Target, a DUF2922 family protein or one domain of it: MEKKTLQMVFTTQGGSTMTISVNDPKSNLTDNEVKSAMEELITLGVFTSSTGDPIAKKSAQIITQTTQELSLA

Starting binder, a nanobody (VHH): EVQLVESGGGVVQPGGSLRLSCVASRIRVRHSVNAWYRQTPGNQRDWLATINNRGKLTYADSVKGRFTVSRDNAKNTVYLQMNSLRPEDTALYYCRDALRLYWGQGTLVTVSS

Backbone model:
């Protein structure tokens, strides 16, 4: 069983970072789709943190977790 | 599969009102960033309104005071209330989950006499 999480890291106005973690992102995301989405979120101004709003993209990653159940009988 | 399904579009006279609905399946609208966009033929999609993960509302200047975005987490639905409609509001209206990067298929709004 696979689970995917998209992590998007932004630089904030105050010079720190903030991370937005998204479960169940769209399948087959491209680098360009993620770049555009991060720019959209900055432009929309929909998040803030203790050190201000996100102002720039810093990094992003997709974490894929695969679970294999083992037999213990 | 994840789907965003818009409804509520139709034909309305100038000055009229419509309420658009966006029902999500297999994802929750709670704690997401939900936005409405519109598109006319030959043009890019224009952003209209957003409700963020904490319920903050933001609007494009062109619709501020006329359109209201809202979210009903129990019904897993996002709404766009459109008042004082004008012919230039005629467009295909899209629901967007801006965190999970999903688009709906669109619902057509036509404003004409």

Residues are numbered sequentially along each chain, not by an antibody scheme. All structures and binding effects described here were predicted by computation, and none was measured.

The site combined a helix, a strand and two loops of the target. From the nanobody's framework, Tyr37 hydrogen-bonded to the target's helical Glu40, and Trp47 lay against Leu44. Val33 in CDR1 and Asn52 and Asn53 in CDR2 met the target loop carrying Val46 and Phe47. In CDR3, Arg96 formed a salt bridge with Glu40, while Leu99 through Tyr102 spanned the helix, the target's strand at Val22 and Asn23, and the loop that follows it. Every mutation below was made in the nanobody.

## Mutant 1: L101F and Y102E

Two CDR3 mutations, L101F and Y102E, together increased predicted affinity over the starting design. Leu101 had contacted the target's Leu29 and Ala37. Phe101 kept these, reached Leu6, Met8, Lys26, Glu33 and Val34, and made a backbone hydrogen bond to Lys26. Glu102 only grazed Lys26, whereas tyrosine had rested against both it and Pro25.

A larger ring filling a mostly hydrophobic pocket was a plausible explanation, although this pair could not separate the two effects. The double mutant became the running best.

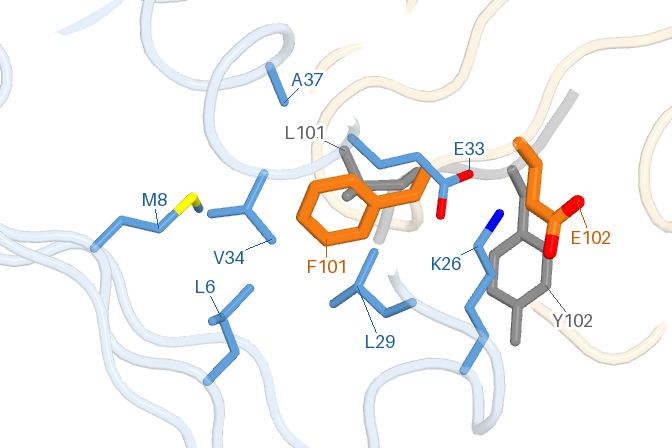
L101F and Y102E, with old side chains in gray, new ones in orange and target residues, including Leu6, Met8, Lys26 and Leu29, in blue. Throughout, dashed lines are the polar contacts of just the one model drawn; the text follows the consensus of the predictions, so the two can differ.

## Mutant 2: N53G and T58I

Combining N53G and T58I in CDR2 reduced predicted binding. Asn53 had leaned on the target's Phe47, and glycine, with no side chain, lost that contact. Ile58 brushed the target's Leu44 and Val46, where threonine had made no lasting contact, and the binder's Lys56 gained a hydrogen bond to the backbone of Gly45. These additions apparently did not compensate, and neither mutation was kept.

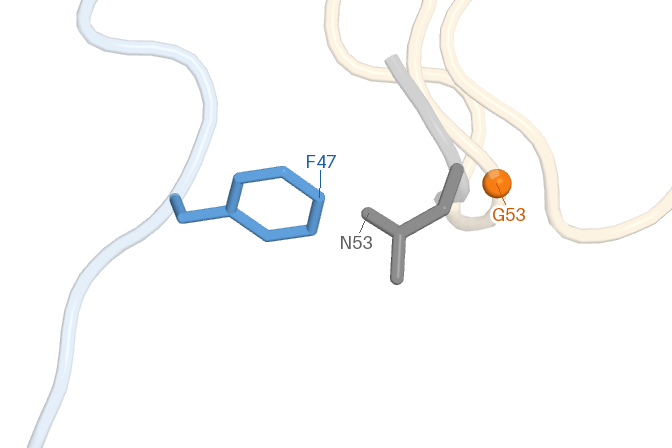
N53G beside the target's Phe47.

## Mutant 3: T50N and L99M

T50N in CDR2 with L99M in CDR3 was strongly disfavored by the calculation. Thr50 had contacted the target's Val46, and Leu99 its Leu41 and Phe47. The mutant could not be placed reliably on the target, so its contacts were unknown. A more polar asparagine or a more flexible methionine might each have suited these hydrophobic partners poorly. Both were dropped.

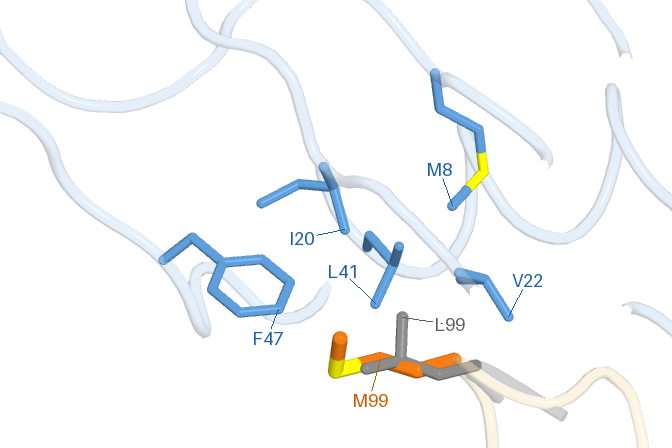
L99M among the target's Met8, Ile20, Val22, Leu41 and Phe47.

## Mutant 4: T58S

With T58S in CDR2, predicted binding was essentially unchanged. Neither threonine nor serine held a persistent contact with the target, so the lost methyl group probably had little to do there. The running best retained Thr58.

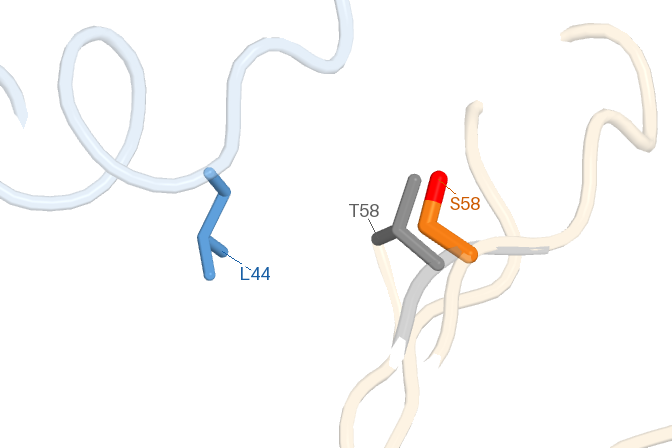
T58S near the target's Leu44.

## Mutant 5: A98M

The CDR3 mutation A98M produced a large increase in predicted affinity. Ala98 had only skimmed Ala37, Glu40 and Leu41 on the target's helix, while methionine settled against Glu40 and Leu41. Its long, flexible, nonpolar side chain probably filled space that alanine had left empty.

Other contacts shifted too. The binder's Leu99 moved from the target's Phe47 to Ile20, its Val33 lost contact with Leu41, and its Lys56 gained a hydrogen bond to the backbone of Gly45. Met98 was carried forward.

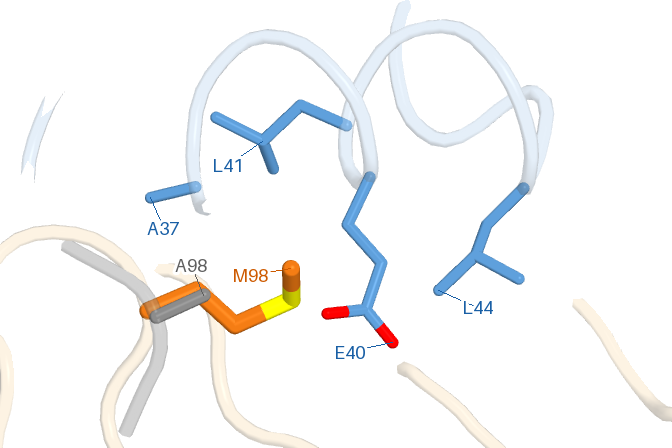
A98M facing the target's Ala37, Glu40, Leu41 and Leu44.

## Mutant 6: E102Y

E102Y restored the original CDR3 tyrosine, and its predicted effect was positive. Glutamate had made only glancing contact with the target's Lys26, whereas the ring lay against both Pro25 and Lys26. The binder's Arg100 also closed in on Asp24 and Pro25, and Leu99 on Val22, although Phe101 lost its backbone hydrogen bond to Lys26.

A ring against proline and lysine thus seemed more useful than a negative charge near that lysine. This also suggested that Phe101 had driven the gain in mutant 1. The new running best carried Met98, Phe101 and Tyr102.

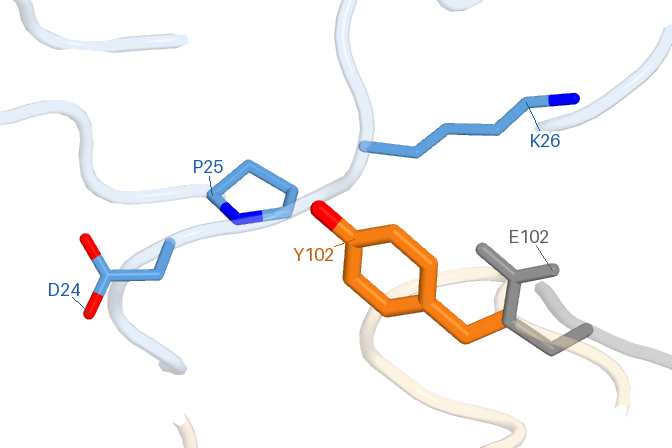
E102Y alongside the target's Asp24, Pro25 and Lys26.

## Mutant 7: R100P

Predicted affinity fell sharply with R100P in CDR3. Arg100 had lain along the target's Val22, Asp24 and Pro25, hydrogen-bonded to Asn23 including its backbone, and shared a backbone-to-backbone hydrogen bond with Lys26. No dependable model of the mutant complex emerged. Proline lacks both arginine's reach and a backbone NH, and it restricts loop shape, any of which could have disrupted this network. Arg100 stayed.

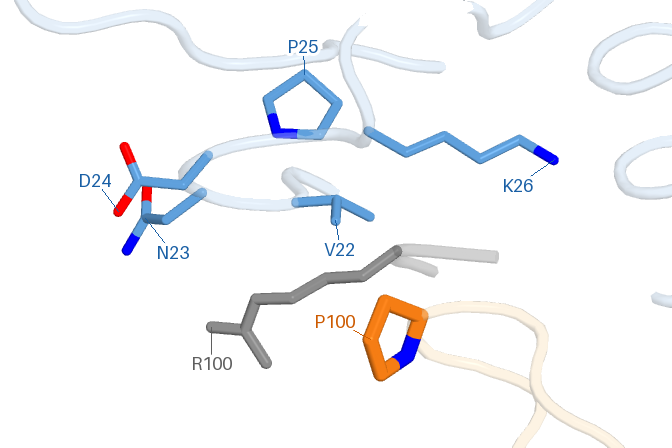
R100P beside the target segment from Val22 to Lys26.

## Mutant 8: K56W

The CDR2 mutant K56W was expected to be a weaker binder than the running best. Lys56 had donated a hydrogen bond to the backbone of the target's Gly45 and rested against Thr48. Tryptophan lost the bond and hardly reached Thr48. A slender chain with a polar tip seemed to suit this loop better than a rigid ring, and lysine was retained.

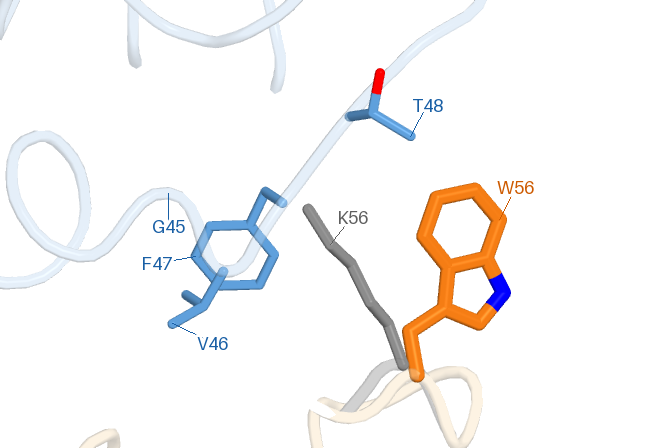
K56W at the target loop from Gly45 to Thr48.

## Mutant 9: R100Y

R100Y in CDR3 reduced predicted binding. Tyrosine kept the contact with the target's Val22 but none of arginine's hydrogen bonds or its packing against Asp24 and Pro25. The binder's Tyr102 also slipped off Pro25, while Phe101 regained its backbone bond to Lys26. Bulk evidently could not replace arginine's polar network, and the mutation was discarded.

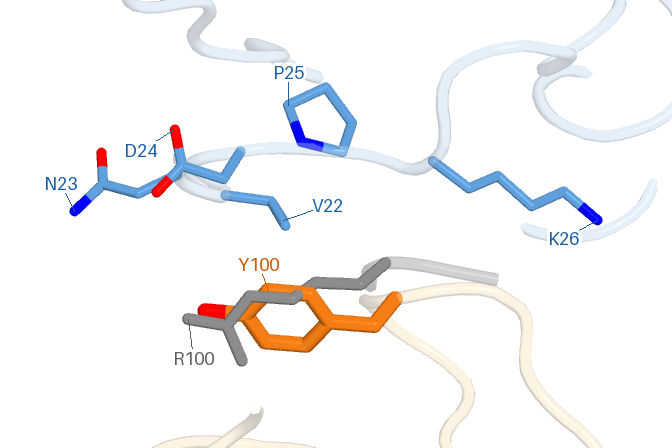
R100Y with the target's Val22, Asn23, Asp24, Pro25 and Lys26.

## Mutant 10: T58I

On its own, T58I in CDR2 left predicted affinity about the same and was not adopted. Thr58 by now grazed the target's Leu44, Gly45 and Val46. Isoleucine made firmer contact with Val46, but the binder's Thr50 lost its own, so one contact may simply have replaced another. New hydrogen bonds from the binder's Tyr102 to the backbone of Asp24 and Pro25 brought no evident benefit. The result pointed to N53G as the likelier problem in mutant 2, though the background differed.

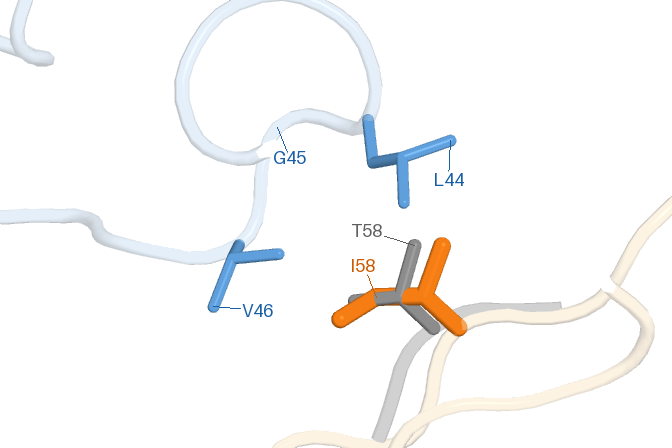
T58I next to the target's Leu44, Gly45 and Val46.

## Mutant 11: K56I and M98S

Pairing K56I in CDR2 with M98S in CDR3 had a strongly negative predicted effect. The binding mode became too uncertain to read contacts from. Isoleucine could not donate Lys56's side-chain hydrogen bond to the target's Gly45, and serine was probably too short to cover Glu40 and Leu41 as Met98 had. Earlier single mutants suggested that both positions mattered, but their shares here were unknown. Neither mutation was kept.

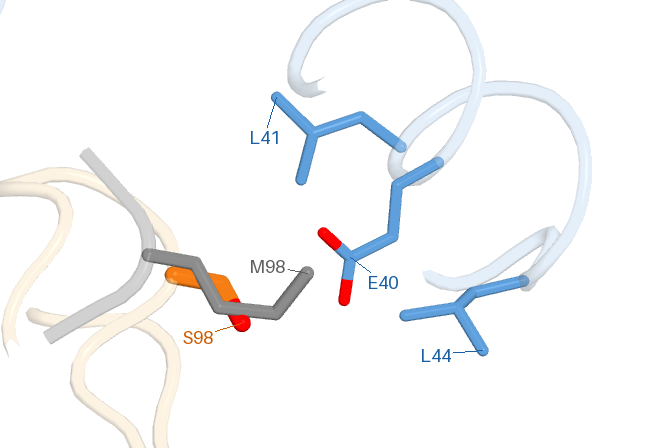
M98S opposite the target's Glu40, Leu41 and Leu44.

## Mutant 12: V33I

The calculation disfavored V33I in CDR1. The binder's Val33 had fitted against the target's Val46 and Phe47; isoleucine kept Val46 but traded Phe47 for Leu41. In CDR2, Asn52 lost its packing against Val46, while Asn52, Arg54 and Lys56 found new contacts with the target's Phe47 or Thr48. The extra carbon may have nudged a snug fit out of place, though the contacts alone did not explain the loss. Valine remained.

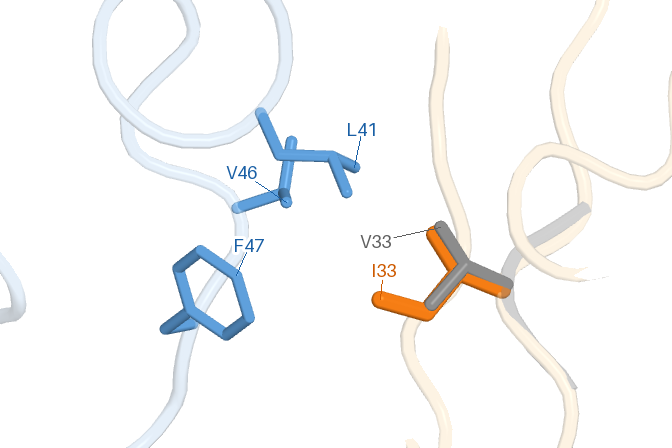
V33I among the target's Leu41, Val46 and Phe47.

## Mutant 13: F101Y

Predicted affinity decreased with F101Y in CDR3. Tyrosine preserved phenylalanine's contacts with the target's Lys26, Leu29, Glu33 and Ala37 but lost Leu6 and Val34. The added hydroxyl was probably unwelcome in this nonpolar part of the pocket, where it found no hydrogen-bond partner. The running best kept Phe101.

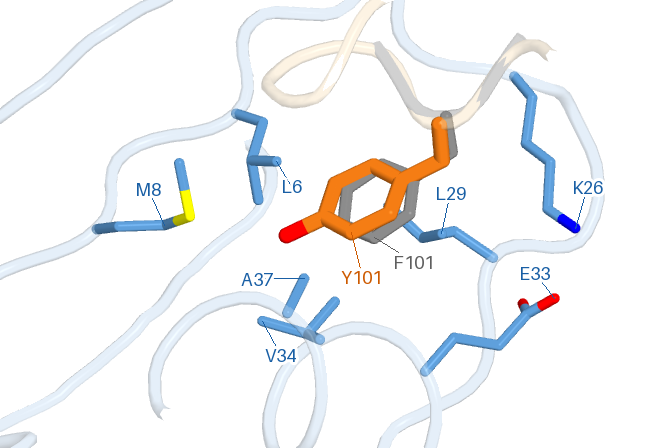
F101Y in the target pocket that includes Leu6, Met8, Leu29, Val34 and Ala37.

## Mutant 14: R100K

R100K preserved the CDR3 charge, and the mutant was expected to be a weaker binder. Lysine merely brushed the target's Val22 and Lys26 and made none of arginine's hydrogen bonds. The binder's Leu99 lost Val22 and Tyr102 lost Pro25, although Phe101 recovered its backbone bond to Lys26. Charge alone therefore seemed insufficient: arginine's flat, hydrogen-bonding guanidinium group probably helped seat the neighboring residues too. Arg100 was retained.

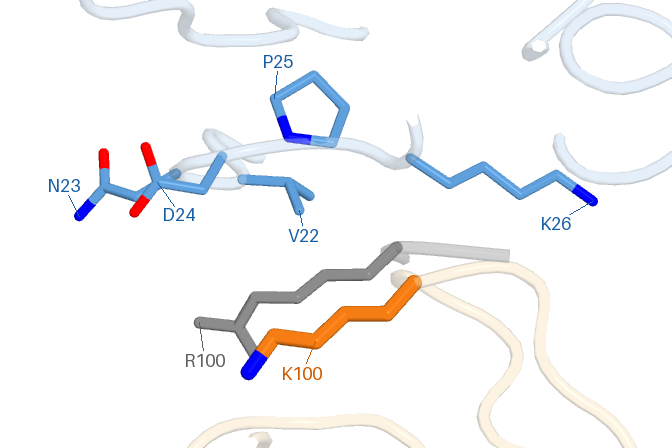
R100K along the target's Val22 to Lys26.

## Mutant 15: R96Y and M98E

Predicted binding was greatly reduced by R96Y with M98E, both in CDR3. Arg96 had been salt-bridged to the target's Glu40, and Met98 had covered Glu40 and Leu41. The calculation gave no trustworthy arrangement for the mutant. Removing a positive charge and adding a negative one beside Glu40 plausibly turned attraction into repulsion, but the two effects could not be separated. Both mutations were discarded.

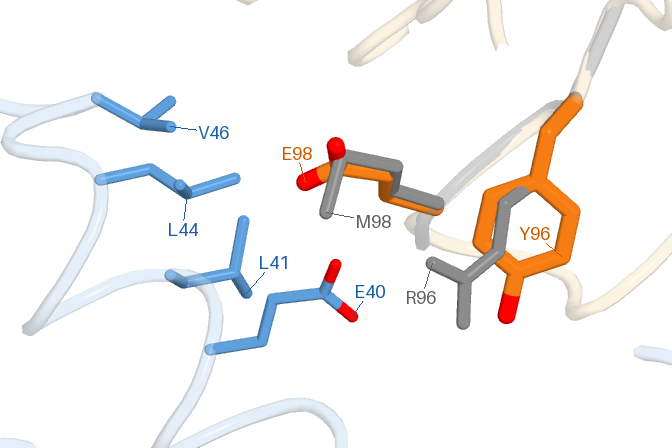
M98E and R96Y laid onto the earlier design's pose, with the target's Glu40, Leu41, Leu44 and Val46.

## Mutant 16: I27Y and R100T

I27Y in CDR1 together with R100T in CDR3 caused a steep drop in predicted affinity, and neither was kept. The mutant's position on the target was unresolved. Ile27 had only grazed the target's Asp24, whereas Arg100 had engaged the whole stretch from Val22 to Lys26. Given the other replacements at position 100, the short threonine was the likelier cause, though Tyr27 was never tested alone.

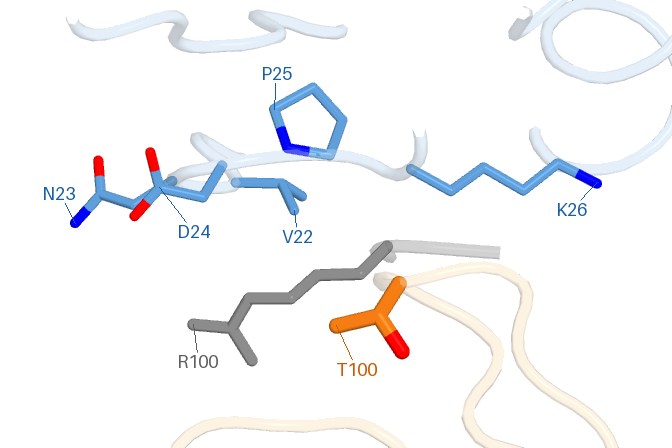
R100T near the target's Val22, Asn23, Asp24, Pro25 and Lys26.

## The resulting design

The overall best was mutant 6: EVQLVESGGGVVQPGGSLRLSCVASRIRVRHSVNAWYRQTPGNQRDWLATINNRGKLTYADSVKGRFTVSRDNAKNTVYLQMNSLRPEDTALYYCRDMLRFYWGQGTLVTVSS

It differed from the start only by A98M and L101F. Its interface was modelled with confidence, and it was expected to be a much stronger binder.

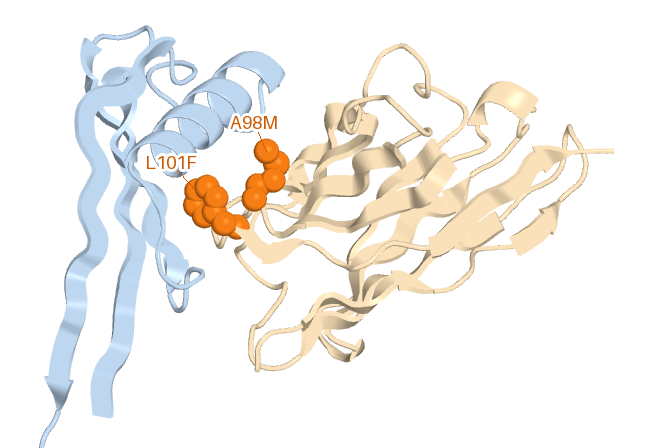
The whole final complex, with the target in pale blue, the binder in pale orange and the side chains that differ from the start as orange spheres.

## What the predictions favored

The predictions favored fuller nonpolar packing from CDR3: methionine at 98 against the target's Glu40 and Leu41, and phenylalanine at 101, rather than tyrosine, in the pocket around Leu6, Leu29, Val34 and Ala37. Leu99 covered the target's Ile20 and Val22. Along the target's Asn23 to Lys26, the calculation preferred arginine at 100 over every replacement tried, and tyrosine over glutamate at 102.

At the target's Gly45 to Thr48 loop, it favored the compact Val33 and the hydrogen-bonding Lys56, while position 58 tolerated serine or isoleucine without gain. The binder's Tyr37, Trp47 and Asn52 held their contacts from start to finish but were never varied, and Thr50, Asn53, Arg96 and Leu99 were changed only in pairs, all disfavored. On these predictions, a design should keep a positive partner for the target's Glu40 and avoid a negative charge beside it, polar groups at 98 or 101, extra bulk at 33 or 56, and the loss of Arg100.